# Side-chain replacements in a minibinder against a cupin domain protein

The target is a cupin domain-containing protein from Comamonadaceae.

Target sequence: MADIKPLLAPEEILQALKESIRPGVPSFFKLRTQLPAAGRSDVPIAATERMTVILKSYAEGGENEIHAHPHEDHVFVVLQGQASFYGPRGELKIADPYDGVVLPAGTFYRFISSGEVPLVMLRVGCAEAGSDIFARIRLDGEPLPANSTENRQVTPVLSSKWFPAVAA

Starting binder: MVEIRKKKSQNKNFDNFVLSFSESEPKIYYITIFKTRRGRYKALVSSYEVGEYGTYIEDDRDELIEILEEEYGVKNLKEVFNR

This is the structural model for those sequences.
């Protein structure tokens, strides 16, 4: 299979999601991605004016610092690997495949890819149309730029492996 | 004065610590330390009470612990870690 093109900037991901909007028409999709060997990889899947669907994968590194989304509720569902979730007062939950979490707008959190294989999660976000879903705030209440080192720490390196695994 | 408590983690390979400073306004830091898949040592630090957070990464575990001791003004984290 041909390598995916990693989208490094949040603006690129958002633009791809906006271009995927199909008013009044269902968007069917199949979840698949090339896995990183280092860092994270985000694959925009589908969107509406209020909802975004992203397939996220993490090898080692690229996890965000603790933050909150002031305007967006969102869901993670673990599909592969393991996510260890943390809040402002430390450890919250270890999430294994088919575990999920709903994060209301304004909830501070972070996670770490802590399993033996790369973490793969489905992310679904929901906000009022026109909301700045880019907005993130730091634990001290100050804005957190999407391109800050606190938000993206490792340039992704792609591996030869895929989710789901390709039959030999 | 600071109290350091080691707490059990849901992840057996992770070590959790709570640093409690007994000042007029309490400061409480939650620290998780673990070895990454590529063999480095990483610390996740957060405090709701003071709105602080950090991530620390070192190749050597003792150096990571020393950095945390310096950053948070504690002397006995290495000792507690080894218990």
């Amino acid at each position: 299979m041909a390598d995916i093109k990693p989208l490094l900037a949040p603006e690129e991901i958002l633009q791809a999601l906006k271009e995927s909007i199909r008013p009044g028409v269902p968007s069917f999709f199949k979840l698949r991605t090339q896995l990183p060997a280092a860092g994270r990889s985000d694959v925009p899947i589908a969107a509406t004016e209020r909802m975004t669907v992203i397939l996220k994968s993490y090898a080692e590194g690229g996890e965000n610092e603790i933050h909150a989304h002031p305007h967006e509720d969102h869901v993670f569902v673990v599909l592969q690997g393991q996510a260890s979730f943390y809040g402002p007062r430390g450890e919250l939950k270890i999430a294994d495949p088919y575990d999920g979490v709903v994060l209301p707008a304004g909830t501070f959190y972070r996670f770490i890819s802590s399993g033996e294989v790369p973490l793969v999660m489905l992310r679904v976000g929901c906000a009022e149309a026109g909301s700045d879903i880019f907005a993130r705030i730091r634990l001290d209440g100050e804005p957190l730029p999407a391109n800050s080192t606190e938000n993206r720490q490792v340039t992704p390196v792609l591996s030869s492996k895929w989710f789901p695994a390709v039959a030999a | 004065m600071v109290e350091i408590r080691k707490k059990k983690s849901q992840n057996k390979n992770f070590d959790n610590f709570v640093l409690s400073f007994s000042e007029s306004e309490p400061k409480i830091y939650y620290i998780t330390i673990f070895k990454t898949r590529r063999g480095r040592y990483k610390a996740l630090v957060s405090s709701y009470e003071v709105g602080e957070y950090g991530t620390y990464i070192e190749d050597d575990r003792d150096e990571l612990i020393e950095i945390l001791e310096e950053e948070y003004g504690v002397k006995n984290l290495k000792e507690v870690f080894n218990r």

Every structure and outcome here is a computed prediction, not a laboratory measurement.

## 1. Y53->S

In summary, Y53->S is a predicted improvement over the starting binder, our initial baseline. The binder's strand residue Y53 lies against target E65, I66, R138, L139 and E150. Serine gives up the last three but hydrogen-bonds to E65 and the I66 backbone. Binder G54 gains a backbone bond to E65, and binder R40 a salt bridge to target E60. A smaller side chain may let the strand settle closer. This variant becomes the baseline.

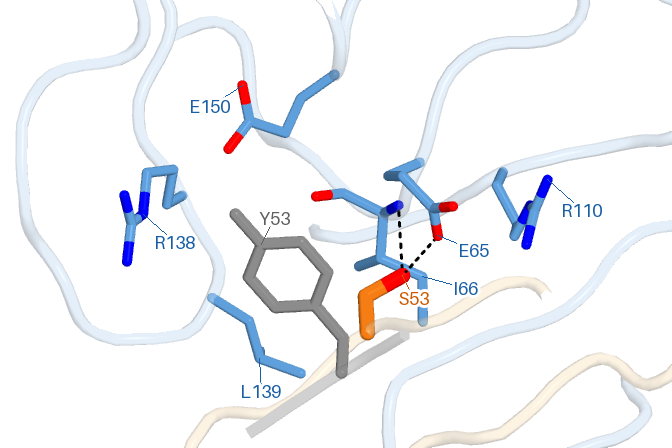
Y53->S near target E65, I66, R138 and E150, with the old side chain gray, the new one orange and target residues blue. In every panel, a dashed line is a polar contact in that particular model; the text goes by what most predictions agree on, which may be fewer bonds.

## 2. R38->K

Upon R38->K, the complex is predicted to form about as readily. Both residues at this binder loop position rest against target E60 and hydrogen-bond to it through their backbone, a bond that needs no particular side chain. The baseline stays.

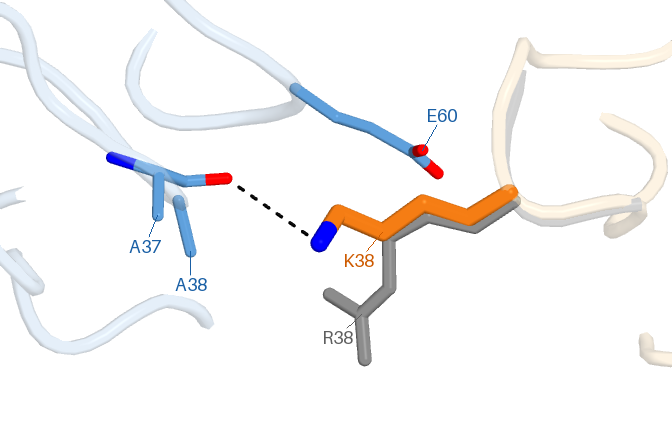
R38->K beside target A37, A38 and E60.

## 3. S46->L and Y48->F

Adding S46->L and Y48->F should make binding much weaker, so neither is kept. Binder S46, on a strand, hydrogen-bonds to the backbone of the target's G87–G90 loop. Leucine has no hydroxyl and instead meets target I66 and Y86, while binder S53 loses its hydrogen bonds. In the binder's adjoining loop, F48 keeps the tyrosine's contacts with target P88 and R89. Suspicion falls on leucine, though this pair cannot prove it.

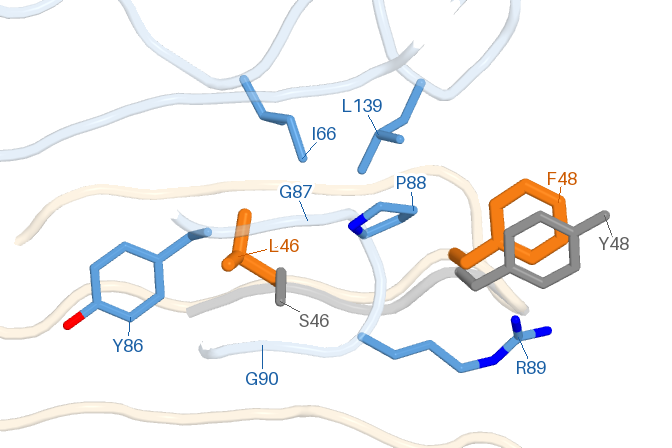
S46->L and Y48->F near target I66, Y86 and G87–G90.

## 4. N11->H and R38->F

The binder bearing N11->H and R38->F outperforms the baseline in prediction and replaces it. Loop residue H11 keeps asparagine's contact with target I94 and adds a hydrogen bond to target S84. F38 loses the backbone bond to target E60 but lays its ring against A59 and E60. Binder R37 also gains contact with target V117, while binder Q10 and T36 lose some contact. Either replacement could supply the gain.

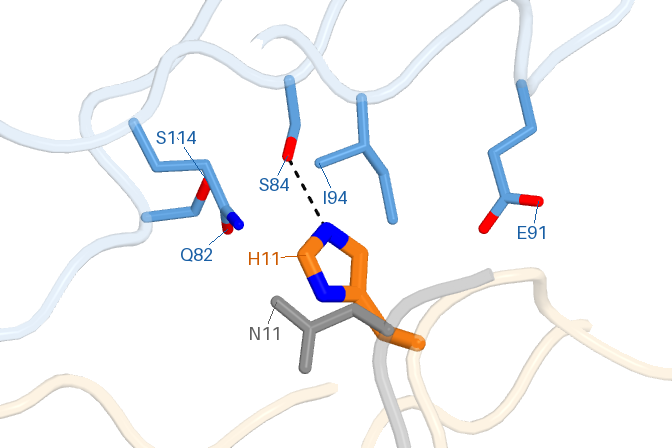
N11->H beside target S84, E91 and I94.

## 5. L44->K

L44->K appears to compromise predicted binding severely and is dropped. The binder's strand residue L44 fits against the hydrophobic side chains of target Y86 and I112. Lysine leaves both and brings its positive charge close to target R110, and binder S53 loses its hydrogen bonds. Repulsion probably compounds the lost packing.

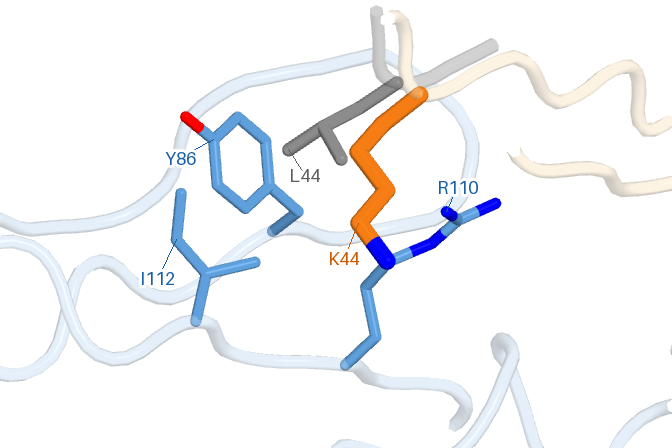
L44->K among target Y86, R110 and I112.

## 6. R37->P and G51->K

The variant with R37->P and G51->K is predicted to bind less avidly than the baseline, which stays. The binder's loop residue R37 lies along target E116 and V117, whereas proline only grazes G115 and E116. At strand position 51, lysine turns glycine's faint contact with target L139 and D140 into fuller packing. That added contact is not enough to make the pair favorable.

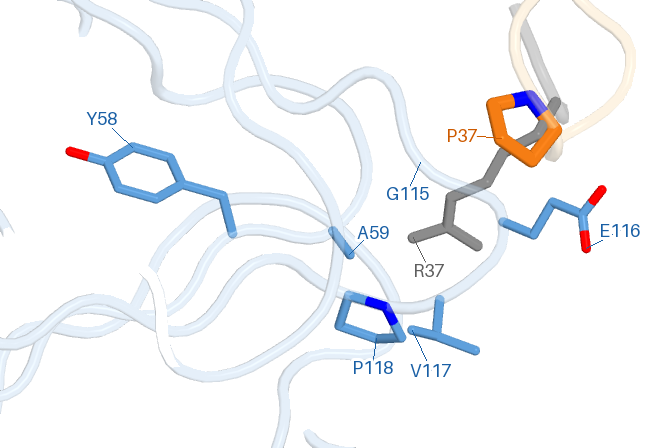
R37->P near target G115, E116 and V117.

## 7. F14->K

The prediction for F14->K is a large setback, and it is not kept. The binder's loop residue F14 only brushes target Y86, I112 and S114. Lysine forms hydrogen bonds to target S84 and Y86, but binder S53 and G54 lose bonds to target I66 and E65. A charge may be poorly suited to this partly hydrophobic spot, even when it finds polar partners.

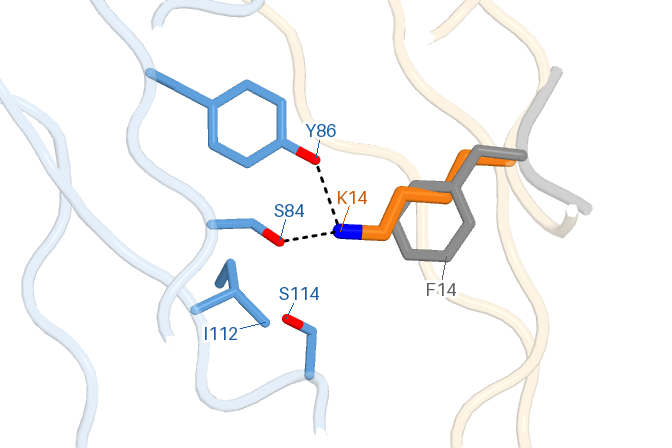
F14->K among target S84, Y86, I112 and S114.

## 8. F14->D and F38->R

Upon F14->D and F38->R, the modelled complex forms less readily, so the baseline stands. Aspartate trades the ring's light contacts for a position near target E91, another negative charge. Restored R38 leaves target A59 but makes a salt bridge with E60 and a hydrogen bond to the target's A37 backbone. Repulsion at position 14 is a plausible cause, but losing the ring at 38 may also count.

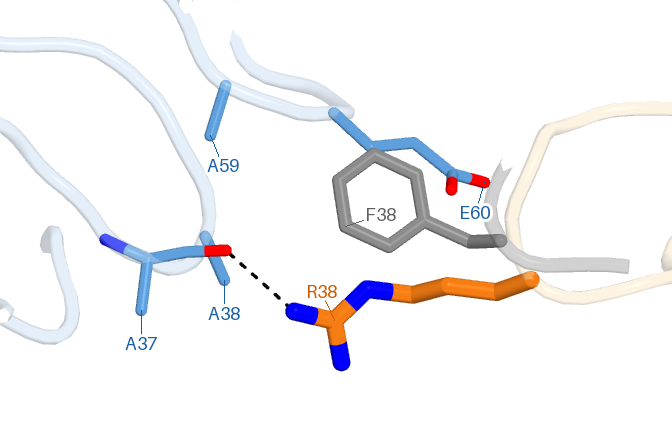
F38->R near target A37, A59 and E60.

## 9. Y30->V and R40->D

Adding Y30->V and R40->D should make binding far weaker, and both are discarded. In the baseline, these binder strand residues serve separate sites: Y30 covers target R89 and G90, and R40 pairs with target E60. The variant has no reliably predicted placement, so its contacts cannot be read. Shrinking the ring and reversing the charge could each do harm.

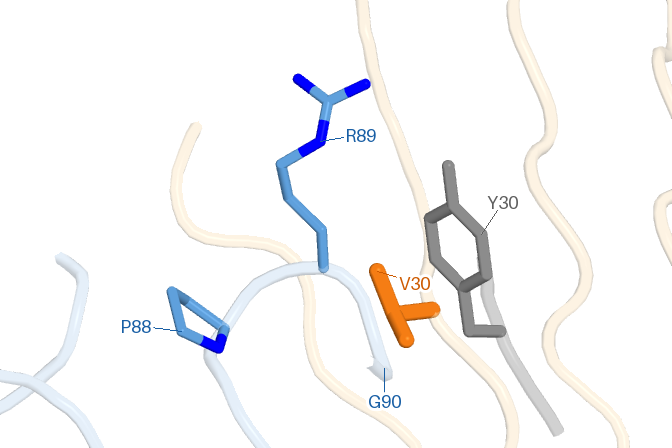
Y30->V with target P88, R89 and G90.

## 10. Y30->F

The binder bearing Y30->F performs like the baseline in prediction and is not adopted. Phenylalanine covers target R89 and G90 just as tyrosine does, suggesting that the hydroxyl is dispensable.

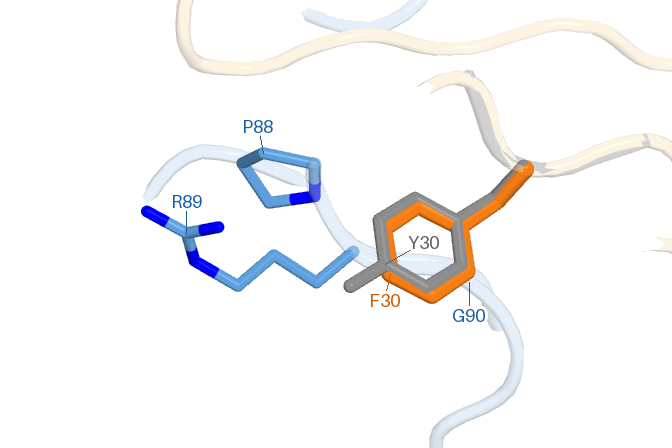
Y30->F beside target P88, R89 and G90.

## 11. R37->F and G51->R

Together, R37->F and G51->R appear to compromise predicted binding, and neither is kept. Binder F37 retains contact with target E116 but loses V117, while binder R51 presses against target L139 and D140. As in variant 6, removing R37 coincides with placing a long positive side chain at 51, so their effects cannot be separated.

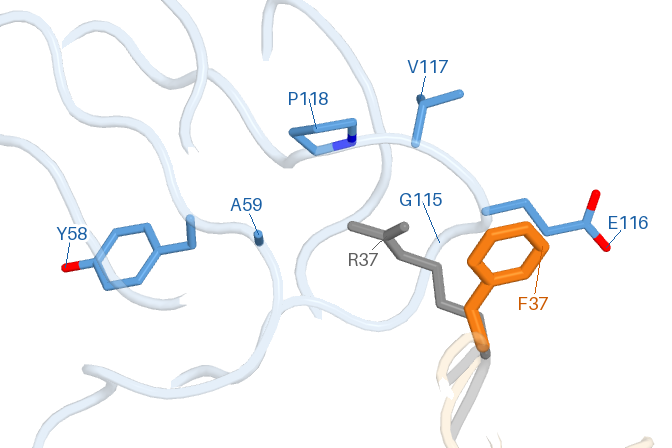
R37->F near target G115, E116 and V117.

## 12. L44->F

The L44->F variant is predicted to bind far less avidly and is set aside. Phenylalanine still touches target Y86 but leaves I112 for I66 and R110. Binder S53 loses its hold on target E65 and I66. Since both lysine and phenylalanine do badly here, the site seems to require leucine's size and shape as well as its hydrophobicity.

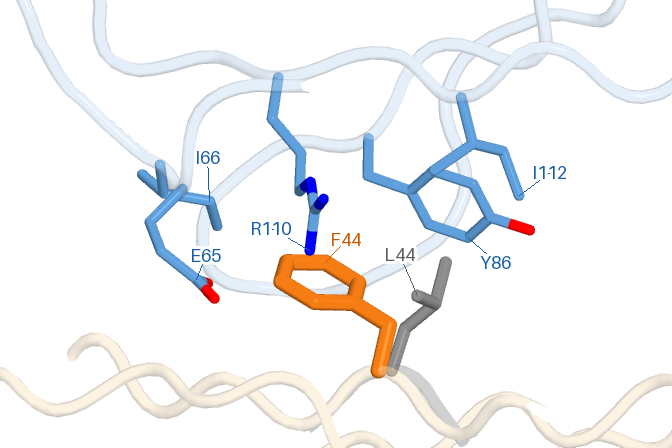
L44->F among target I66, Y86, R110 and I112.

## 13. F14->Y and Y48->F

The prediction for F14->Y with Y48->F is a neutral change, leaving the baseline in place. Binder Y14 brushes the same target residues as phenylalanine. Binder F48 stays against target P88 and R89, with a backbone hydrogen bond to P88. Both sites appear to accept either ring, which strengthens the case against S46->L in variant 3.

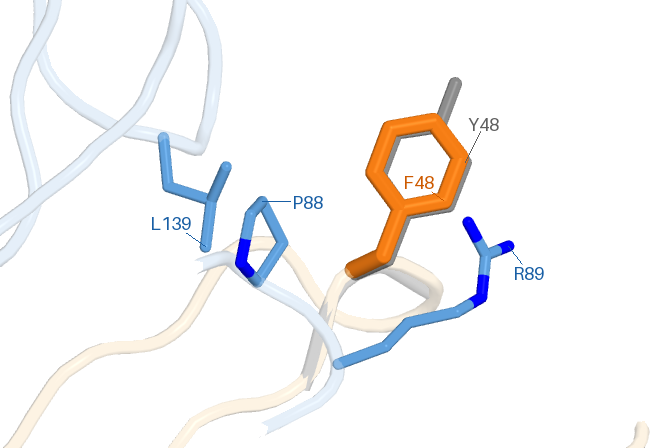
Y48->F beside target P88, R89 and L139.

## 14. Q10->N and Y30->E

Upon Q10->N and Y30->E, the complex is predicted to form less readily, and neither carries forward. The binder's loop residue Q10 hydrogen-bonds through its side chain to target E91 and the L92 backbone. The shorter asparagine loses these bonds, keeping its backbone bond to E91 and its contact with I94. Binder E30 still touches target R89 and G90 but forms no salt bridge. Lost reach or the lost ring could be responsible.

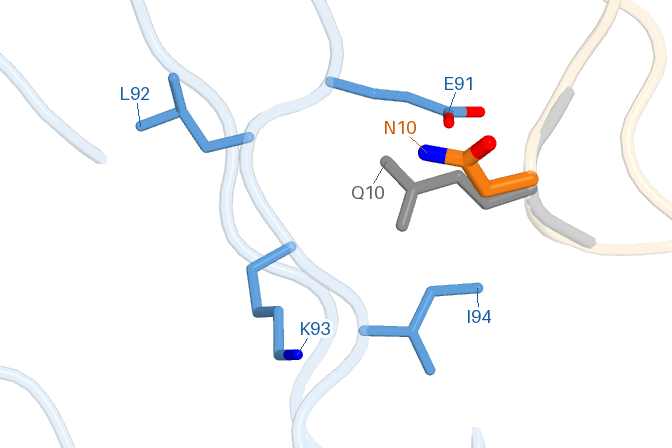
Q10->N beside target E91, L92 and I94.

## 15. S46->T

Adding S46->T should make binding much weaker, so serine stays. Threonine preserves both the contact with target P88 and the hydrogen bond to its backbone. The losses lie elsewhere: binder S53 leaves target I66, and binder G54 loses its bond to target E65. Taken with the leucine result, this suggests that even an extra methyl group at 46 disturbs the neighboring strand.

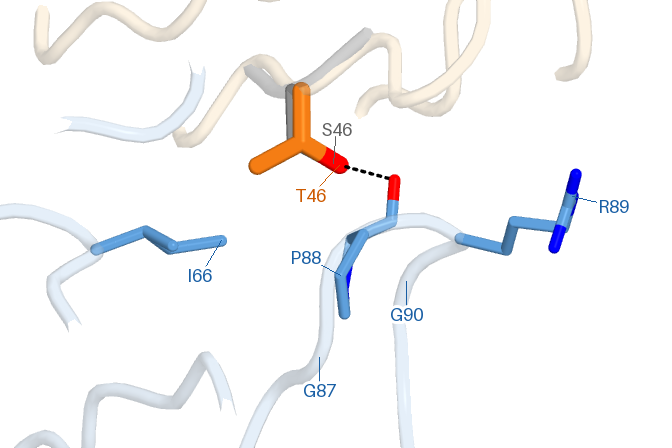
S46->T near target I66, G87 and P88.

## 16. F34->P

The binder bearing F34->P falls far below the baseline in prediction and is dropped. Binder F34 sits against target I112, whereas proline makes no stable target contact. Binder S9 and Q10 also lose bonds to target E91. Proline lacks a backbone NH, so it may distort this strand as well as remove a hydrophobic contact.

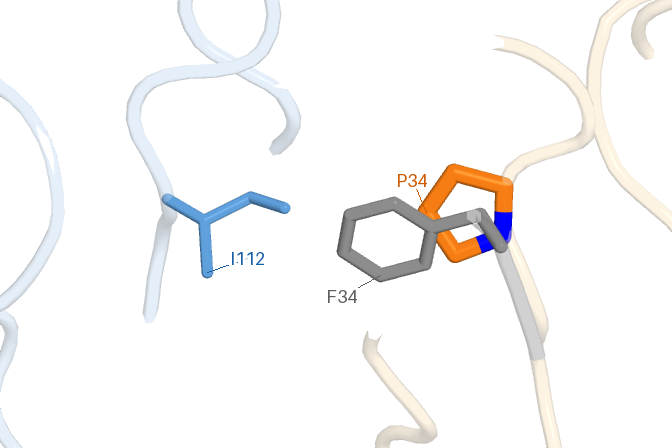
F34->P with target I112.

## 17. I28->E and G54->S

I28->E with G54->S appears to boost predicted binding, and the pair becomes the baseline. Binder strand position 28 has no consistent target contact with either residue, and S54 keeps glycine's backbone bond to target E65. Binder Q10 actually loses its bond to the target's L92 backbone. The contacts do not explain the gain.

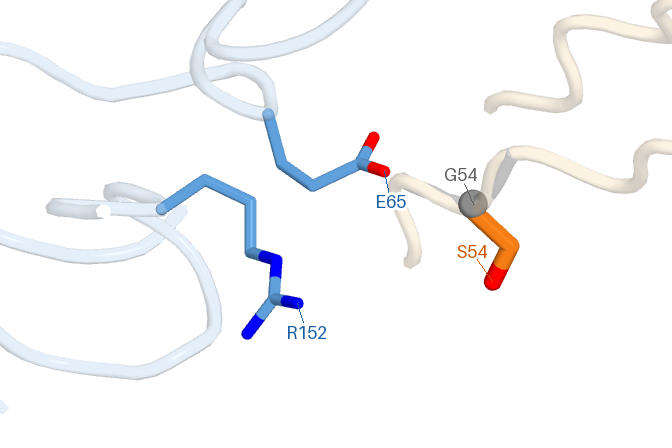
G54->S near target E65 and R152.

## What the predictions favor

The best design combines N11->H, I28->E, R38->F, Y53->S and G54->S. It is predicted to be far better than the starting binder, with a confidently modelled interface.

Final binder: MVEIRKKKSQHKNFDNFVLSFSESEPKEYYITIFKTRFGRYKALVSSYEVGESSTYIEDDRDELIEILEEEYGVKNLKEVFNR

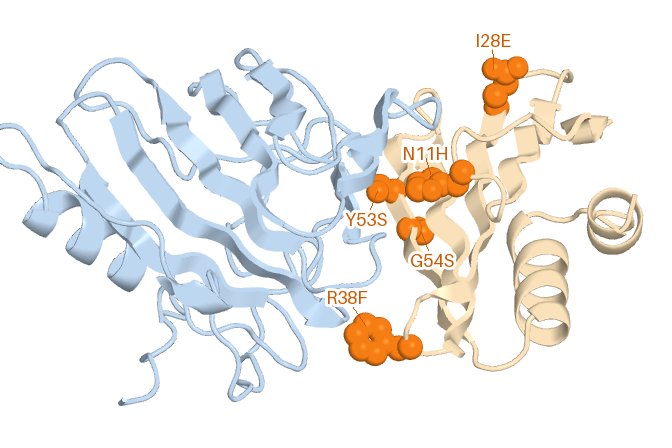
The whole final complex, with the target pale blue, the binder pale orange and side chains that differ from the start as orange spheres.

The predictions favor a snug hydrophobic center, with binder L44 and F34 against target I112, L44 also meeting Y86, and an aromatic ring nearby at binder position 14. Small serines suit binder positions 46 and 53, where they bond to the target backbone at P88 and I66. Binder residues 53–55 hold target E65, and several of the largest setbacks disturb this strand from elsewhere.

Around that center, either phenylalanine or tyrosine serves at binder positions 30 and 48, against the target's P88–G90 loop. Polar S9, Q10 and N16 bond to target E91, while positive R40 and K42 pair with target E60 and E63. Binder H11, F38, E28 and S54 are favored only as the pairs in which they arrive, and R37 is best retained on similarly mixed evidence.

The predictions argue against charge at binder positions 14 and 44, a ring at 44, anything larger than serine at 46, and proline at 34.